# A minibinder at the surface of a Planctomycetia cupin domain protein

The starting design was a 73-residue minibinder that lay against a cupin domain protein from Planctomycetia, meeting it with two strands, the loop between them and its first helix.

Target sequence: MQQNLFGNIPSSLPDELIETLASGDKVRVERIVSQGHHSAEDFWYDQEEAEWVLLLKGNARLVFQDPAEAVELQPGDYVLIAAHRKHRVDWTAPDTQTIWLAVFFRESTDD

Starting binder sequence: RRYEIRPYYDRLGNPRYFIPGTSVEANNLVNQAVARGASGLIAELRRQDFESDADLIAWVRRFARRARRAARQ

Modelled complex:
């Protein structure tokens, strides 16, 4: 049955709220909710999966390495993050909830 | 059955747990309980056998409730 990405969100978020919406052998879909959360100083995230991430509500900034790049995100913006492309969440709006839809996936490889 | 629990980190460096063989609902519930401070949940989950995801879900809910009551002490 249908569900809503904007529903069932607590007003207090000590950390980013992450909920898996669907998963398969090579794919995971998550809703992520931020409110002022950001990466710790000098933290860079390196992930096995490629990630397609869409900002549905709010505002944020992602920062990448190799090449160095900063991306400001508004509702409707999305980014395709290559596997192993180091990045961090530099800023998320503190005065509203920022809602993201993230799709993590791995390329098919023959074993 | 006994579930394998695989820890990993989210994009901010916080711990999360992947539990192969569980439904999305069961796995989310475990992570929610841990995030809300259900101390010892993962350690105890590793020691248990469950008949189904429904049994796991019920057990996690009971564990979380007891953890919240104990924290009020």
């Amino acid at each position: 049955m249908q569900q809503n990405l904007f529903g069932n969100i607590p007003s207090s978020l000590p950390d980013e709220l992450i909920e898996t919406l669907a998963s398969g052998d090579k794919v995971r879909v998550e809703r992520i909710v931020s409110q002022g959360h950001h990466s710790a100083e000098d933290f860079w995230y390196d992930q096995e999966e490629a990630e397609w991430v869409l900002l549905l509500k709010g505002n944020a900034r992602l920062v990448f390495q190799d090449p160095a790049e900063a991306v400001e995100l508004q509702p409707g913006d999305y980014v395709l993050i290559a596997a192993h492309r180091k990045h961090r969440v530099d800023w998320t709006a503190p005065d509203t909830q920022t809602i993201w839809l993230a799709v993590f996936f791995r390329e098919s490889t023959d074993d | 059955r006994r579930y394998e629990i695989r820890p990993y980190y989210d994009r901010l460096g916080n711990p999360r747990y992947f539990i192969p063989g569980t439904s999305v609902e069961a796995n989310n519930l475990v992570n929610q309980a841990v995030a809300r401070g259900a101390s010892g949940l993962i350690a105890e989950l590793r020691r248990q056998d469950f008949e189904s995801d429904a049994d796991l879900i019920a057990w996690v809910r009971r564990f979380a409730r007891r953890a919240r009551r104990a924290a009020r002490q």

From the binder's loop, Arg11 formed a salt bridge with target Glu16 and lay among Ile32, Tyr45, Val89 and Trp100, while its neighbour Leu12 rested against target Glu16, His38, Ser39 and Val89. The flanking strands reached target Ile18 and Tyr45. On the helix, binder Val24 and Asn28 covered the target strand from Glu19 to Ala22.

All structures and binding changes here were computed by a model, not measured. Each variant was made from, and compared with, the best design up to that point, called the working design. Mutations always refer to the binder.

## The loop, its strands and the helix

The variant p.Tyr9Phe + p.Leu12Val + p.Arg16Met was predicted to diminish binding greatly. Binder Tyr9 had hydrogen-bonded through its backbone to target Tyr45, and binder Arg16 to the backbone of target Ile18, but now the binder could not be placed reliably. Methionine lacks arginine's side-chain donors and valine has less reach than leucine, though no single mutation could be blamed.

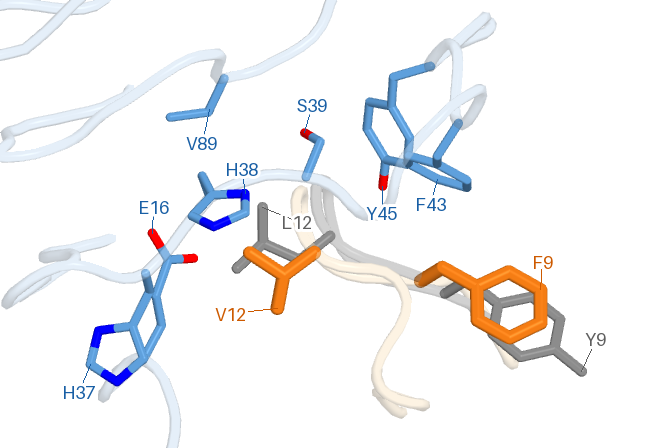
The p.Leu12Val and p.Tyr9Phe sites near target His38, Tyr45 and Val89, with old side chains gray, new ones orange and target residues blue. The close-ups each come from a single predicted structure, whose polar contacts are dashed; the description keeps to bonds found in a majority of the models.

With p.Arg11Glu + p.Val24Ala + p.Asn28Gly, the design was far less likely to bind, by the model. No dependable pose emerged. Glutamate would put a negative charge where binder Arg11 had paired with target Glu16, and the other mutations cut back the helix side chains beside target Thr20. Any of these could have contributed.

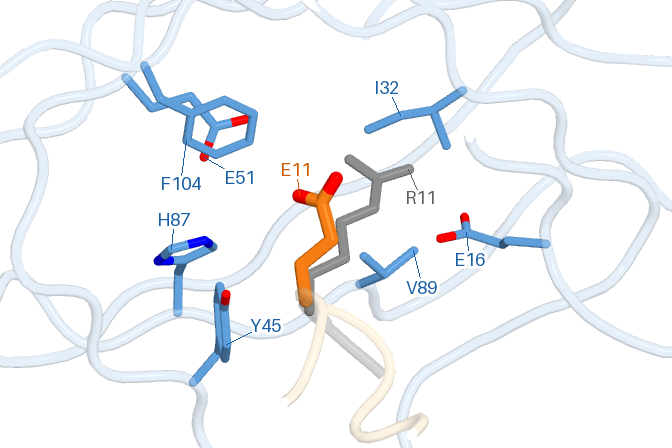
The p.Arg11Glu site, with the variant laid onto the earlier design's pose, near target Glu16, Ile32, Tyr45 and Val89.

On its own, p.Asn28Gln made the modelled interaction much weaker. Binder Asn28 had lain against target Glu19 and Thr20 and hydrogen-bonded to the Thr20 backbone, whereas the glutamine variant had no trustworthy placement. Glutamine carries the same amide one methylene farther out, which suggested that length mattered here.

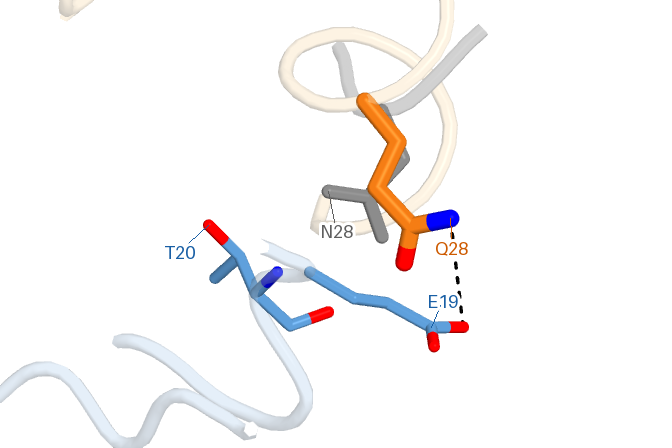
The p.Asn28Gln site beside target Glu19 and Thr20.

The predicted effect of p.Tyr9Leu, in the first strand, was neutral. The hydrogen bond to target Tyr45 came from the binder's backbone and survived the swap, probably explaining why the ring was dispensable. The mutation was not kept.

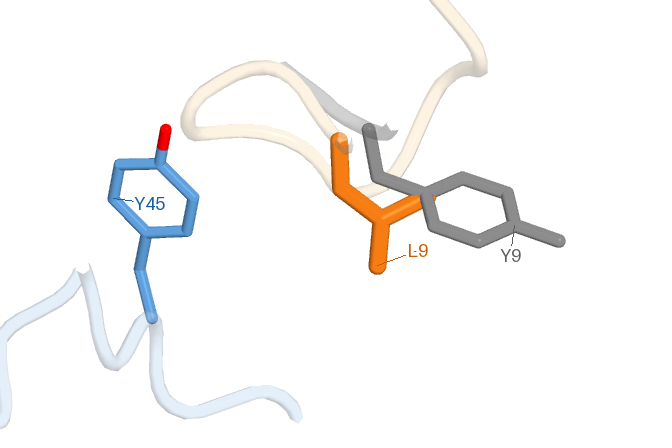
The p.Tyr9Leu site beside target Tyr45.

On the helix, p.Val24Trp had a strongly negative predicted effect. Valine had fitted against target Thr20, Leu21 and Ala22, but tryptophan only grazed Thr20. Binder Leu12 gained contact with target His37, while binder Tyr9 lost its hydrogen bond and Asn28 its packing against target Thr20. The indole seemed too bulky to fit without shifting the binder.

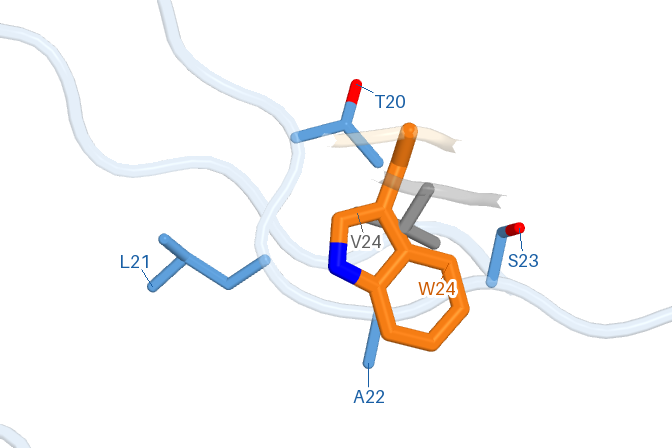
The p.Val24Trp site along target Thr20, Leu21, Ala22 and Ser23.

At the same position, p.Val24Phe was predicted to diminish binding. The ring kept valine's partners and reached target Ser23, and the binder gained contacts with target His37 and the backbones of Ala40 and Glu16. However, it lost the hydrogen bonds to target Tyr45 and Ile18, along with binder Asn28's packing against target Thr20. Again, a large ring appeared to disturb the wider fit, and the starting sequence remained the working design.

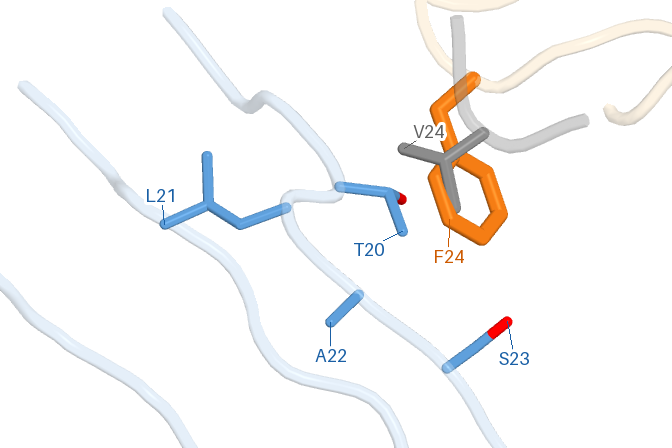
The p.Val24Phe site along target Thr20 to Ser23.

## The second strand and target Asp15

With p.Asn14Lys, the modelled interaction got stronger. Asparagine had only brushed Asp15, in a target loop, whereas the longer, positively charged lysine formed a salt bridge with it. Fuller contact with this residue plausibly helped, even though binder Val24 lost touch with target Ala22. This variant became the working design.

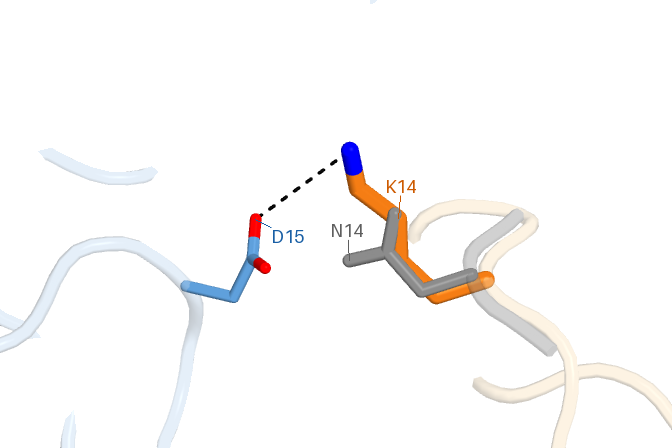
The p.Asn14Lys site beside target Asp15.

## The helix and first strand, around target Ile18 and Thr20

The mutation p.Asn28Glu left the design far less likely to bind, by the model. Asparagine had hydrogen-bonded to the backbone of target Thr20, and with glutamate no reliable complex was found. Glutamate is longer, cannot donate a hydrogen bond when charged and might be repelled by target Glu19.

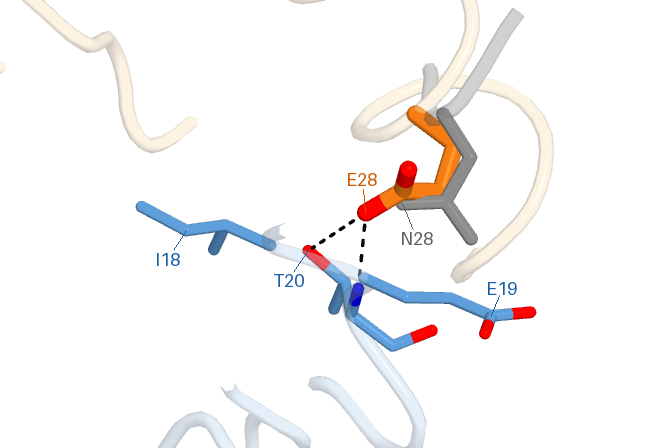
The p.Asn28Glu site near target Ile18, Glu19 and Thr20.

For p.Asn28Ala, the predicted effect was strongly negative. Alanine made no lasting contact with the target. Binder Arg16 moved its hydrogen bond from the backbone of target Ile18 to that of Glu16, and binder Tyr8 came away from target Arg28. Since shorter and longer residues had both fared badly, the site seemed to need asparagine's particular reach and polarity.

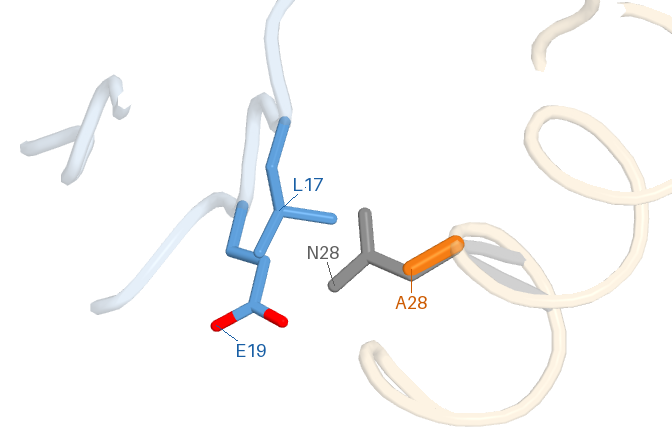
The p.Asn28Ala site, with the old binder laid onto the new pose, near target Leu17 and Glu19.

The combination p.Asp10Ser + p.Val24Ala + p.Asn27Ile left predicted binding about the same. Binder Ser10 only skimmed target Ile18 and Tyr45, where aspartate had leaned on Ile18. Binder Ala24 still met target Thr20 and Leu21, and Ile27 reached Thr20 from a previously disengaged position. Binder Phe18 gained target Ser23 and Arg28, while binder Arg16 lost its hydrogen bond to target Ile18. Gains and losses may have cancelled, and the variant was set aside.

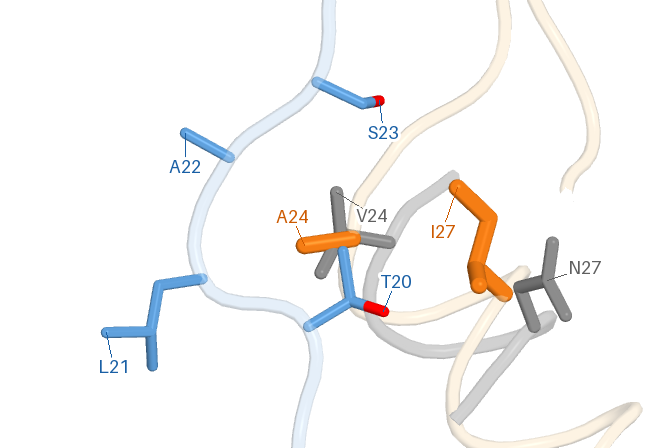
The p.Val24Ala and p.Asn27Ile sites along target Thr20 to Ser23.

The combination p.Asp10Ser + p.Asn27Ile + p.Arg36Glu was predicted to boost binding. Binder Ser10 again skimmed target Ile18 and Tyr45, and binder Ile27 lightly touched target Thr20 and Ser23. Helix position 36 had no stable contact before or after. Elsewhere, binder Phe18 met target Ser23, and binder Val24 regained target Ala22. Keeping valine, changing the charge at position 36, or both could have separated this variant from the previous one. All three mutations entered the working design.

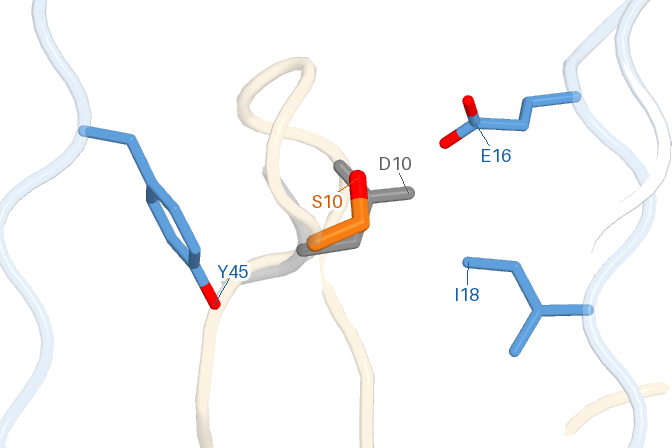
The p.Asp10Ser site near target Glu16, Ile18 and Tyr45.

## The strands facing target Ser23, Arg28 and Glu30

In the second strand, p.Phe18Asn had a positive predicted effect. Phenylalanine had simply rested against target Ser23, whereas asparagine hydrogen-bonded to it. A small amide probably suited the serine better than a hydrophobic ring did, and the mutation was carried forward.

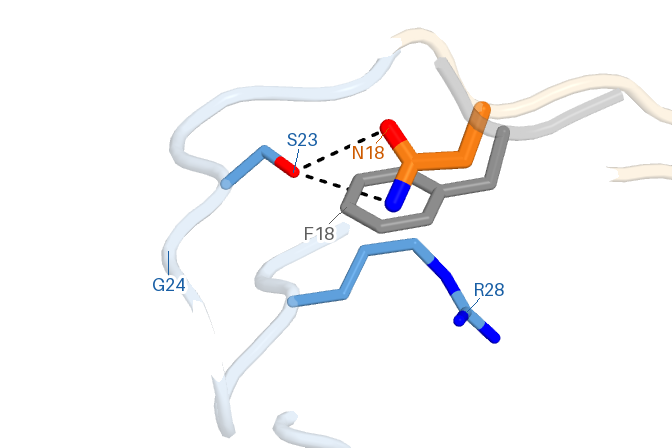
The p.Phe18Asn site near target Ser23, Gly24 and Arg28.

In the first strand, p.Tyr8Ile weakened the modelled interaction. Tyrosine had lain against target Arg28 and hydrogen-bonded to Glu30, and isoleucine kept only the Arg28 contact. Binder Arg16 formed a salt bridge with target Glu30, but that apparently did not make up for the lost phenol. Tyrosine stayed.

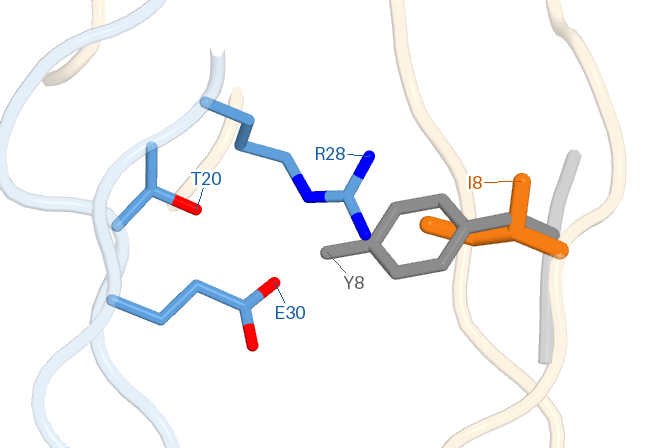
The p.Tyr8Ile site near target Thr20, Arg28 and Glu30.

## Along the first helix

With p.Leu29Ala, the design was about as likely to bind as before, by the model. Neither leucine nor alanine engaged the target consistently, despite sitting next to binder Asn28, which likely explained the indifference. The working design kept leucine.

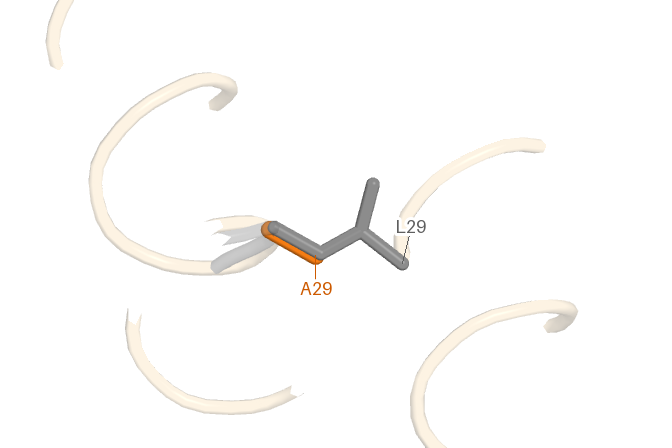
The p.Leu29Ala site, with no target residue close enough to be drawn.

## The loop and its flanks

The mutation p.Lys14Ile made little difference to predicted binding. The salt bridge with target Asp15 gave way to plain packing against the same residue. Charge therefore seemed unnecessary, and the earlier gain over asparagine may have come from closer contact of either kind. Lysine was retained.

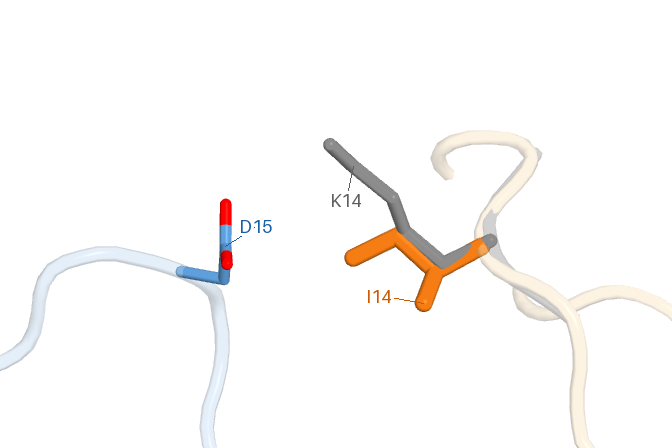
The p.Lys14Ile site beside target Asp15.

Just before the loop, p.Ser10Val made the modelled interaction much weaker. Valine pressed against target Ile18, which serine had only brushed, and binder Lys14 and Arg16 added contacts with target Asp15 and Thr20, respectively. Yet binder Arg11 lost a hydrogen bond to target Ser34. Aspartate and serine had both been tolerated, so a branched, nonpolar residue may have displaced the loop, although the contacts did not fully explain so large a drop.

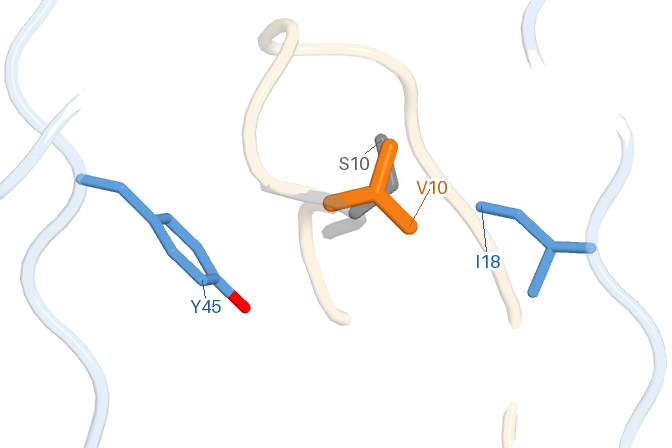
The p.Ser10Val site near target Ile18 and Tyr45.

The predicted effect of p.Leu12Ile + p.Arg16Gln + p.Asn28Tyr was strongly negative. The original residues had touched the target around His38, Ile18 and Thr20, respectively, and their replacements gave no credible pose. Earlier variants made the loss of binder Asn28 a likely cause, but this one could not isolate it.

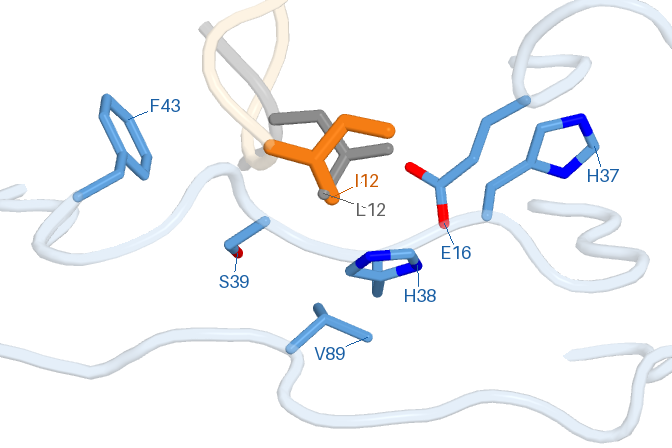
The p.Leu12Ile site near target Glu16, His38, Ser39 and Val89.

In the loop, p.Leu12Ala was predicted to diminish binding. Leucine had nestled among target Glu16, His38, Ser39 and Val89, while alanine made only glancing contact with Phe43. New interactions, a salt bridge from binder Arg6 to target Asp25 and a hydrogen bond from the binder Arg11 backbone to target Ser39, apparently did not offset the lost packing. Leucine stayed.

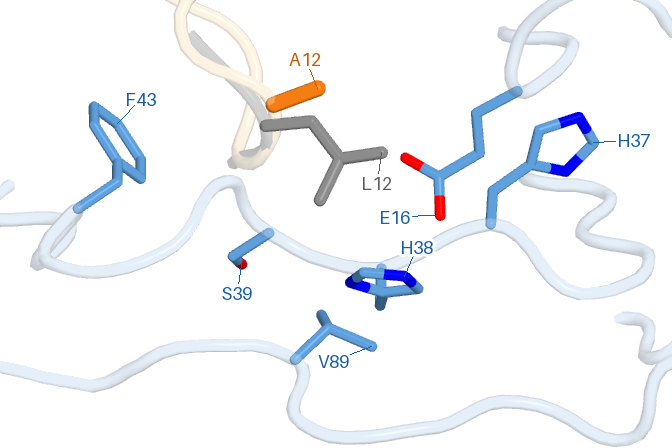
The p.Leu12Ala site near target Glu16, His38, Ser39, Phe43 and Val89.

## The whole interface

The best design was the one reached with p.Phe18Asn, carrying p.Asp10Ser + p.Asn14Lys + p.Phe18Asn + p.Asn27Ile + p.Arg36Glu. Its modelled interaction was much stronger than that of the starting design, and its interface was predicted with confidence.

Final binder sequence: RRYEIRPYYSRLGKPRYNIPGTSVEAINLVNQAVAEGASGLIAELRRQDFESDADLIAWVRRFARRARRAARQ

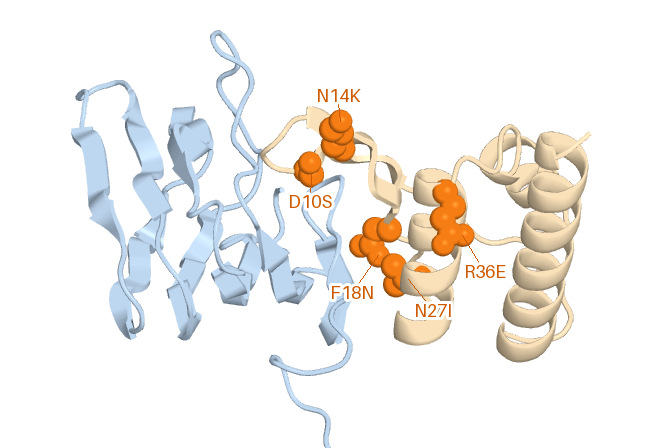
The whole final complex, with the target pale blue, the binder pale orange and side chains that differ from the start as orange spheres.

The predictions favored a binder that held this target with both loop and helix. The clearest preference was for asparagine at binder position 28, hydrogen-bonded to the backbone of target Thr20. Leucine was favored over alanine at position 12, against target His38 and Val89, and tyrosine over isoleucine at position 8, where it bonded to target Glu30. Binder Arg11, paired with target Glu16 and lying against Tyr45 and Trp100, also looked central, though it was never mutated alone.

Around these positions, the predictions favored a hydrogen-bonding amide at binder position 18 for target Ser23, and a residue at 14 that engaged target Asp15 by charge or by packing. Binder Ser10, Ile27 and Glu36 were supported only as a set, while positions 9 and 29 tolerated the replacements tried. The changes to avoid, by the model, were aromatic bulk in place of the compact Val24, valine in place of a small polar residue at 10, and lengthening or trimming Asn28. Added local contact was no guarantee of stronger predicted binding when hydrogen bonds elsewhere were lost with it.